Designing a minibinder against FixJ

Our target is the transcriptional regulatory protein FixJ from Edwardsiella.

Target sequence: MTIPPLIYIVDDDASVRDSLGFILEGYGMAVNAFADGERFLAAVDTSQPGCVILDLRMPGLSGMQVQQALLARESVLGVIFLSGHGDVPQAVEALQRGACHFLEKPIDSGSLLAAIEAAWQVSRQRLRERRHRQRLARLTARERQTFDLLCQGLKNQAVAERLHISLRTVEVHRANISRKLESASLLAFLSQCDATQTARDEDEPHVE

Starting binder sequence: MRRIYREALEVLFENGLIDEETYEILSKRSITSKKDLRKFAYFIVFFFPSDKGRELYDELMEELDDEDFD

Predicted starting complex, target first:
């Protein structure tokens, strides 16, 4: 069971913050609540995985503006919007802009928990992808070329031929890639690459 | 205070407003202050803006006004 240890709540209504805090703390989550988007954005660590429950309509920065700021900071937080009137076009817009979920009041506890679980999984995936990109940035140009060819399914000899280097040099690159990617098994990464076609970074979506 | 909280939880559960998992989790909470009971009252009206939810809210808020909690 994977429930985030920390939830942010951003809503200008104290009764909403208290209501959500009450149930979420009951489930064992730590709650950090903010009355406005500006204070939230000043305090949040966008590199830490977690979830934020974000009111759509607030004085000052709206929920959509807060989401836009989080996107600009490449936040790994999963965003869940709350709405008091259930507007389908607004819900669709929020999801298209990267929100994990949109909940209409009144919310049952099951729907809230399900939304949090989904947003938590998105946050963890975003963190893994961010860490993977950071590790890939450590590769030299030759190591990156070697890695990309291995992900396409080429065996060491074919990589050596394609890059015009010795088989021994390919083996050195593989060892360095494994070390820099902090992978217990480079082969495990390569198996995933073969299945998904990884000519680009994971954060460039396919047609879906 | 615990009596009032437990009675309200039973009403929520018996009326199908909370499921068994939520009832069990909330039953384990120790509600010992006016602040905690007030948060619970807000939880009720926020999640269950029905006549029954509002009735429970009113009962809890009336108890908070009539009693001093330590």
């Amino acid at each position: 069971m994977t429930i985030p240890p920390l939830i942010y709540i951003v809503d200008d209504d104290a009764s909403v913050r208290d209501s959500l805090g009450f149930i979420l703390e009951g489930y064992g989550m730590a709650v950090n609540a903010f009355a406005d988007g500006e204070r939230f954005l000043a305090a949040v660590d966008t590199s830490q995985p977690g979830c934020v429950i974000l009111d759509l309509r607030m004085p000052g920065l709206s929920g959509m503006q807060v989401q836009q700021a989080l996107l600009a900071r490449e936040s790994v937080l999963g965003v869940i919007f709350l709405s008091g009137h259930g507007d389908v076009p607004q819900a669709v817009e929020a999801l298209q802009r990267g929100a994990c979920h949109f909940l209409e009041k009144p919310i049952d506890s099951g729907s809230l928990l399900a939304a949090i679980e989904a947003a938590w999984q998105v946050s963890r995936q975003r963190l893994r992808e961010r860490r993977h990109r950071q590790r890939l940035a450590r590769l030299t140009a030759r190591e990156r070329q070697t890695f990309d060819l291995l992900c396409q399914g080429l065996k060491n000899q074919a990589v050596a031929e394609r890059l015009h280097i010795s088989l021994r040099t390919v083996e050195v690159h593989r060892a360095n890639i494994s070390r820099k990617l902090e992978s217990a098994s480079l082969l495990a990464f390569l198996s995933q690459c073969d299945a998904t076609q990884t000519a680009r970074d994971e954060d460039e979506p396919h047609v879906e | 205070m615990r009596r009032i909280y437990r009675e309200a939880l039973e009403v929520l559960f018996e009326n199908g407003l909370i499921d068994e998992e939520t009832y069990e989790i909330l039953s384990k909470r120790s509600i010992t202050s006016k602040k905690d009971l007030r948060k619970f009252a807000y939880f009720i009206v926020f999640f269950f803006p029905s006549d029954k939810g509002r009735e429970l809210y009113d009962e809890l808020m009336e108890e908070l006004d009539d009693e001093d909690f330590d």

Every structure and binding effect here is a model's prediction, and none is an experimental finding.

We begin with p.Phe40Glu in the binder's third helix. Taken alone, this variant is predicted to bind less tightly than the starting design, our initial template. Binder Phe40 rests against target Phe22, whereas with glutamate the model cannot place the binder reliably. A charged carboxylate is probably a poor substitute for a ring beside that greasy side chain. We keep phenylalanine.

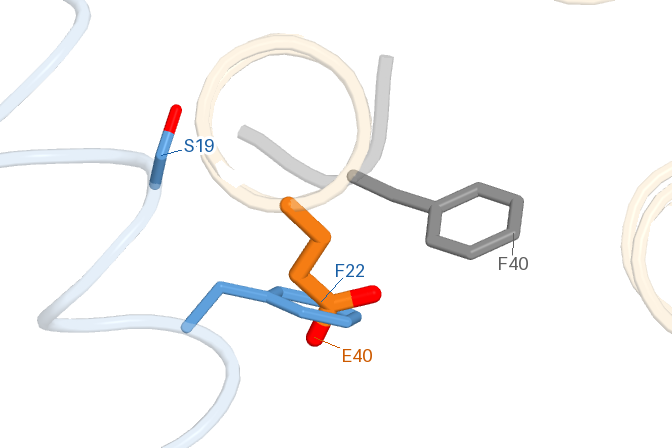
The p.Phe40Glu variant is laid onto the earlier design's pose near target Ser19 and Phe22, with the old side chain gray, the new one orange and target residues blue. The close-ups each come from a single predicted structure, whose polar contacts are dashed; the text counts only contacts that most of the models share.

Next comes p.Ser50Thr, in the loop after the third helix. The modelled interface after this swap is plausibly more stable. Neither serine nor threonine keeps a steady contact with the target, so the contacts do not explain the gain. Threonine's branched side chain might restrain the loop, but that is a guess. This variant becomes the template.

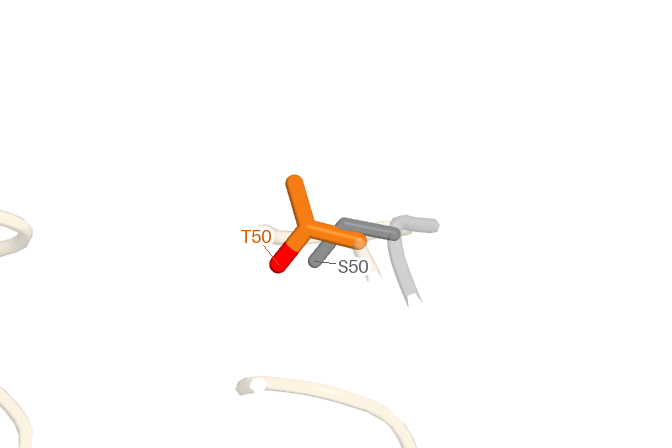
The p.Ser50Thr swap is shown with no target residue close enough to draw.

Introducing p.Glu21Asn into the second helix leaves predicted affinity about unchanged. Both side chains merely graze target Tyr27, so the charge here seems to matter little. Elsewhere, binder Thr22 gains a hydrogen bond to target Ser109 and binder Phe43 settles against target Ser19, while binder Phe47 loses touch with Ser109. The template keeps glutamate.

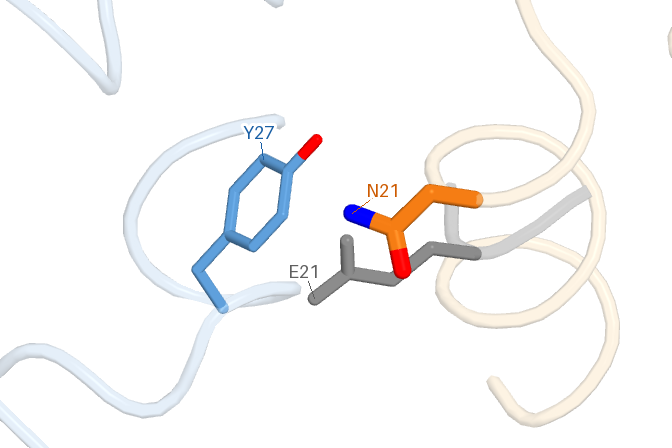
The p.Glu21Asn swap is shown beside target Tyr27.

Further along that helix we have p.Leu26Ile. This variant is expected to bind less tightly than the template. Binder Leu26 nestles against target Phe22 and Ile23, but the isoleucine version has no dependable modelled position on the target. The two residues are equally large and similarly greasy, which points to shape: isoleucine branches closer to the backbone and may fit this patch poorly. Leucine stays.

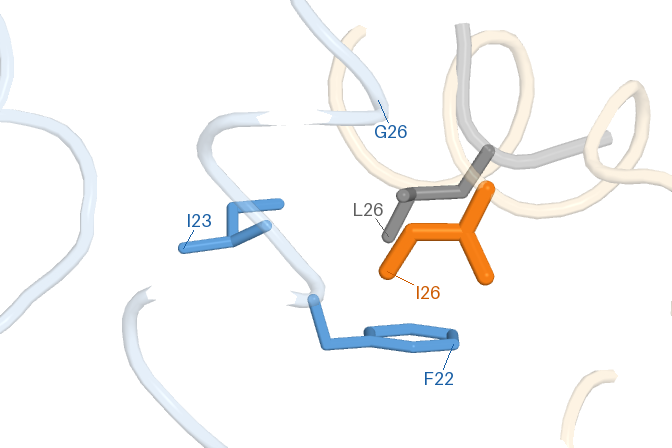
The p.Leu26Ile swap is shown with target Phe22, Ile23 and Gly26.

Now take p.Phe47Tyr, in the third helix. The computed interface after this swap is plausibly far less stable. Binder Phe47 lies among target Ser19, Leu20, Ile23, Ile107, Asp108, Ser109 and Leu112. With tyrosine, the predicted complex becomes uncertain. The only addition is a hydroxyl, so I infer that this largely hydrophobic pocket lacks either room or a hydrogen-bonding partner for it. We retain phenylalanine.

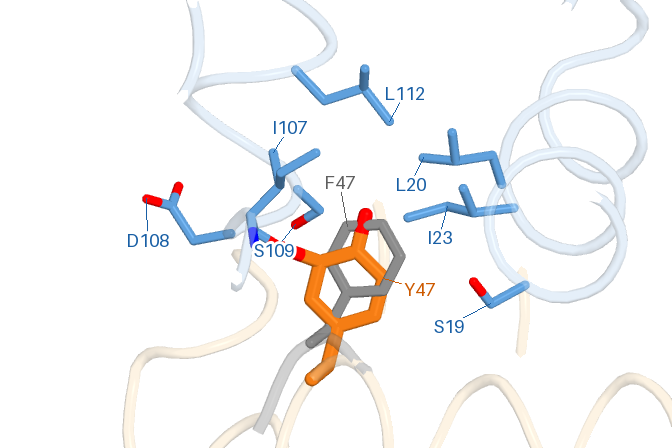
The p.Phe47Tyr swap is shown among target Ser19, Leu20, Ile23, Ile107, Asp108, Ser109 and Leu112.

Introducing p.Phe40His into the binder sharply decreases its predicted affinity. The template's Phe40 leans on target Phe22, and histidine yields no trustworthy docking arrangement. Histidine is aromatic too, but smaller and more polar. Together with the glutamate result, this suggests that the position needs a nonpolar surface, and that a ring alone is not enough. The template stands.

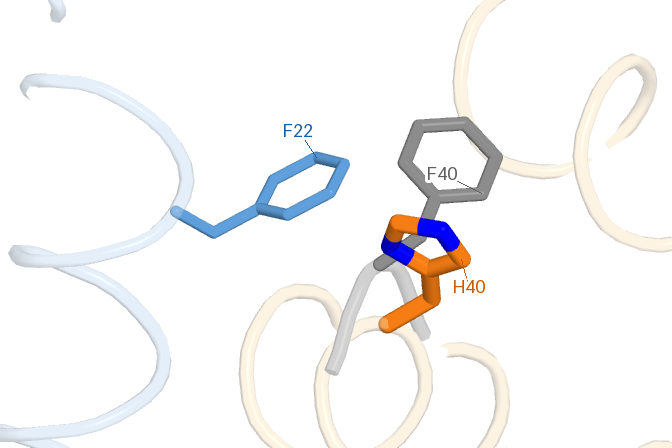
The p.Phe40His swap is shown next to target Phe22.

The next variant combines p.Thr22Val in the second helix with p.Tyr42Leu in the third. It is predicted to bind far less tightly than the template. Binder Thr22 hydrogen bonds to target Tyr27, and the backbone of binder Tyr42 hydrogen bonds to target Ser19. After the swaps, the binder's placement is unresolved. Valine lacks threonine's hydroxyl, while leucine keeps the backbone but gives up a broad ring. We cannot assign the loss to either, and neither is carried forward.

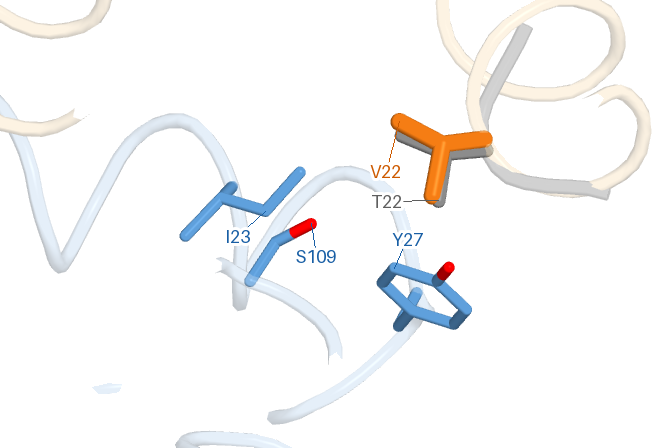
The p.Thr22Val swap is shown with target Ile23, Tyr27 and Ser109.

We return to the third helix with p.Phe47Arg. The resulting interface is predicted to be much less stable. Phenylalanine fills the pocket lined by target Leu20, Ile23, Ile107 and Leu112, whereas arginine leaves the model unsure how the proteins meet. Burying a charge there is probably costly, even with target Asp108 nearby. As with tyrosine, a polar tip seems unwelcome, and Phe47 remains.

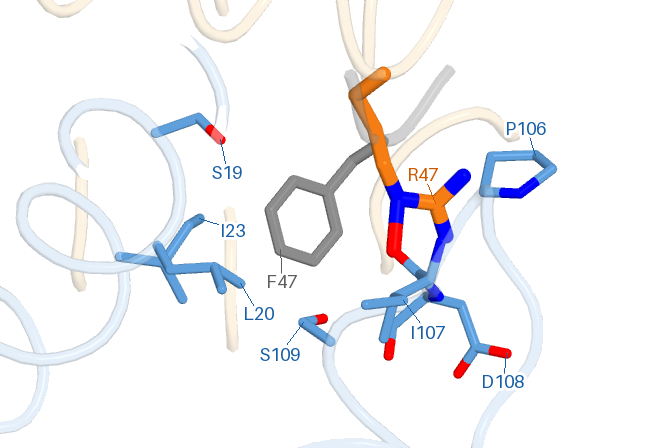
The p.Phe47Arg swap is shown among target Ser19, Leu20, Ile23, Pro106, Ile107, Asp108 and Ser109.

Introducing p.Tyr5Asp and p.Thr22Lys together greatly decreases predicted affinity. In the template, Tyr5 reaches from the first helix to target Phe22, and Thr22 bonds to target Tyr27. No reliable complex emerges for the variant. Aspartate puts a charge where a ring was, and lysine replaces a short hydroxyl side chain with a long, charged one. Either or both could be responsible, and both are dropped.

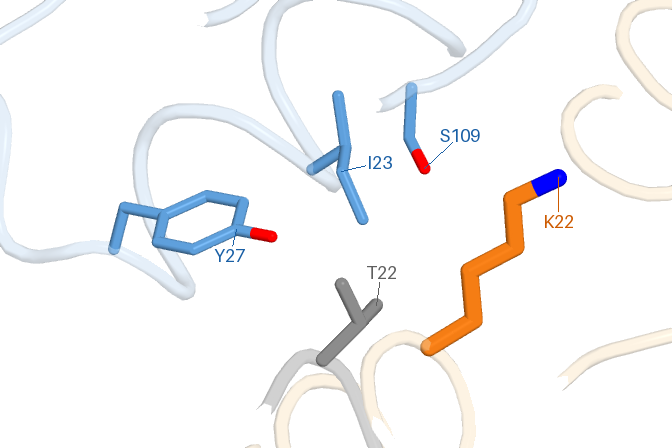
The p.Thr22Lys swap is shown with target Ile23, Tyr27 and Ser109.

Taken alone, the p.Tyr5Val variant is expected to bind less tightly than the template. Tyrosine's contact with target Phe22 gives way to an uncertain binding arrangement. Valine is hydrophobic but short, so it may fail to reach that ring. Aspartate is short as well, though its effect was not isolated. We keep tyrosine.

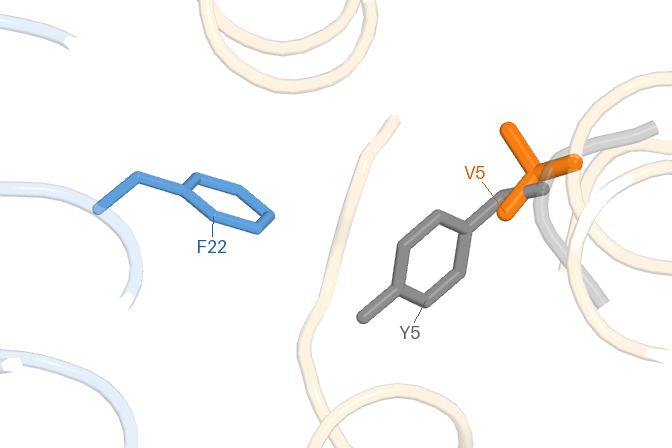
The p.Tyr5Val swap is shown beside target Phe22.

Now consider p.Phe46Leu, in the third helix. The modelled interface is plausibly about as stable as before. Binder Phe46 touches target Val16, Ser19, Leu20, Lys105 and Ile107, and of these leucine retains just Ser19 and Ile107. Meanwhile binder Phe43 gains contact with target Ser19, and binder Tyr42 loses its backbone hydrogen bond to that serine. The large ring apparently contributes less than its spread of contacts would suggest. The template is unchanged.

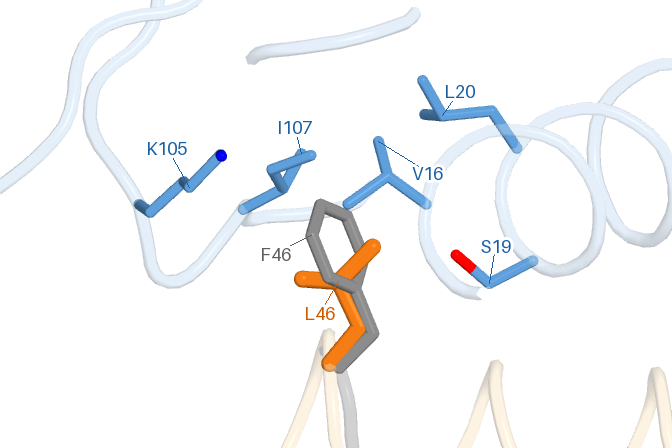
The p.Phe46Leu swap is shown with target Val16, Ser19, Leu20, Lys105 and Ile107.

Introducing p.Ile31Trp into the loop between the second and third helices decreases predicted affinity. Binder Ile31 sits against target Phe22, but with tryptophan the model settles on no convincing complex. Other binder side chains already surround Phe22, and the bulky indole may crowd them. Isoleucine stays.

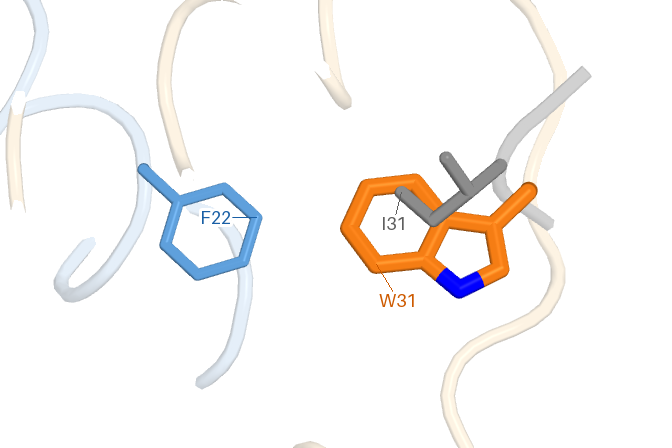
The p.Ile31Trp swap is shown near target Phe22.

Here is another pair, p.Thr22Ser with p.Pro49Val. This variant is predicted to bind much less tightly than the template. Binder Thr22 bonds to target Tyr27, and binder Pro49, just past the third helix, lies against target Pro106. With both swaps, the docking becomes doubtful. Serine keeps a hydroxyl but loses a methyl group, and valine removes proline's backbone constraint. Their effects cannot be separated, and we adopt neither.

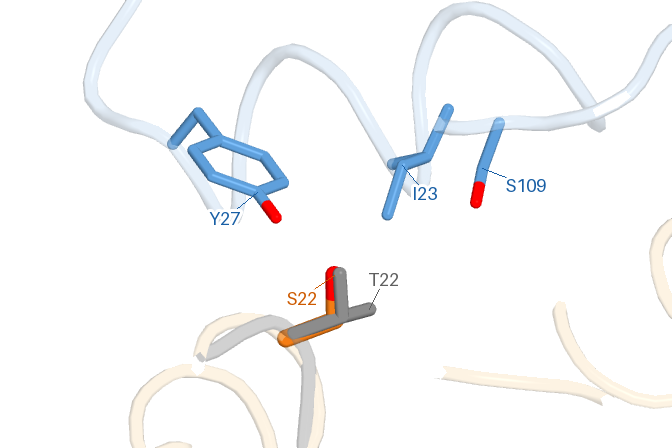
The p.Thr22Ser swap is shown near target Ile23, Tyr27 and Ser109, with the variant laid onto the earlier design's pose.

The computed interface after p.Pro49Met on its own is plausibly less stable. Where binder Pro49 meets target Pro106, methionine gives no well-supported arrangement. Proline's compact ring may both suit that contact and hold the loop in shape. That would also fit the variant containing valine here, although it carried a second swap. The template keeps proline.

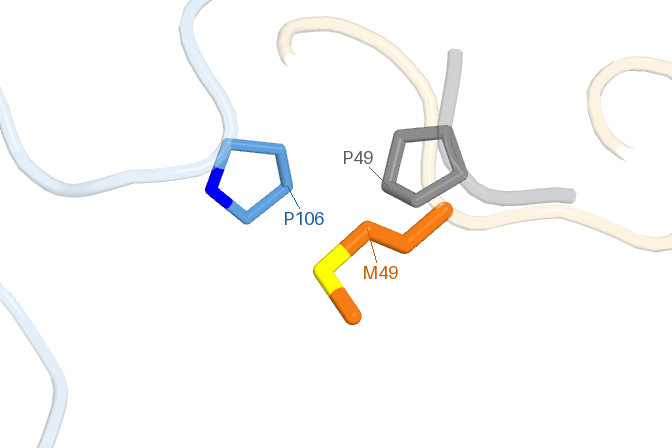
The p.Pro49Met swap is shown beside target Pro106.

Introducing p.Phe46Asn into the third helix greatly increases predicted affinity. The phenylalanine's contacts with target Val16, Ser19, Leu20, Lys105 and Ile107 are replaced by a hydrogen bond to target Ser15. Leucine had already suggested that the ring is dispensable, and asparagine's amide offers a polar interaction that neither hydrophobic side chain can make. That bond is a likely source of the gain. This variant becomes the template, carrying Thr50 with it.

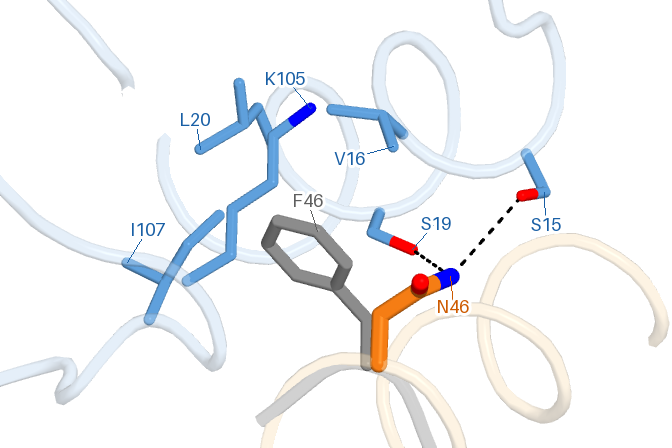
The p.Phe46Asn swap is shown with target Ser15, Val16, Ser19, Leu20, Lys105 and Ile107.

We then pair p.Arg29Lys, in the loop after the second helix, with p.Lys39Arg, in the third helix. This variant is predicted to bind more tightly than the template. Binder Lys29 does what arginine did, hydrogen bonding to the backbone of target Phe22 and touching Phe22 and Gly26. Binder Arg39 preserves lysine's contacts with target Asp18 and Phe22 and adds a salt bridge to target Glu25, perhaps thanks to its longer reach. The bridge is an appealing explanation, but neither swap is tested alone. Both are carried forward.

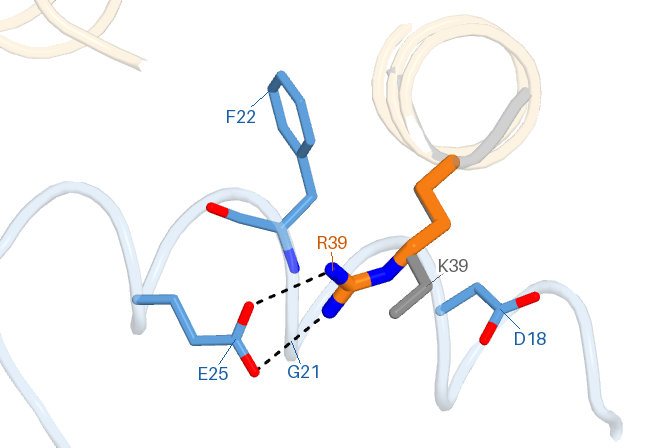
The p.Lys39Arg swap is shown with target Asp18, Gly21, Phe22 and Glu25.

That gives us the best design of the run, combining p.Arg29Lys, p.Lys39Arg, p.Phe46Asn and p.Ser50Thr. It is predicted to bind far better than the starting design, and its interface is modelled with confidence.

Final binder sequence: MRRIYREALEVLFENGLIDEETYEILSKKSITSKKDLRRFAYFIVNFFPTDKGRELYDELMEELDDEDFD

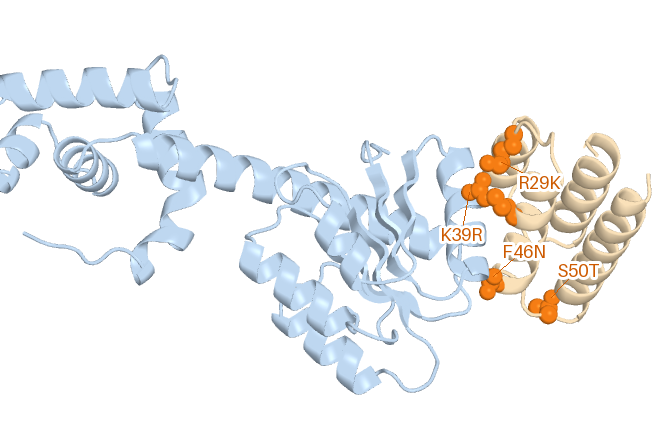
The whole final complex is shown with the target pale blue, the binder pale orange and the side chains that differ from the start as orange spheres.

So what does this target want? The predictions favor a close-fitting hydrophobic surround for target Phe22 and Ile23, supplied by binder Tyr5, Leu26, Phe40 and Phe43, and a plain phenylalanine at binder position 47 for the pocket by target Ile107 and Leu112. They also favor keeping binder Ile31, although it makes no steady target contact in the final model, and Pro49 against target Pro106.

Around that core, they favor well-placed polar groups. Binder Asn46 bonds to target Ser15, including its backbone in the final model. Binder Lys29 bonds to the backbone of target Phe22, and binder Arg39 pairs with target Glu25, though these two swaps were only tested together. Binder Thr22, bonded to target Tyr27, is prudent to keep, but was never changed alone. Threonine is preferred at binder position 50 for reasons the contacts do not reveal.

On the binder, the predictions argue against polar or charged groups at positions 40 and 47, a short side chain at 5, branching near the backbone at 26, extra bulk at 31 and the loss of proline at 49.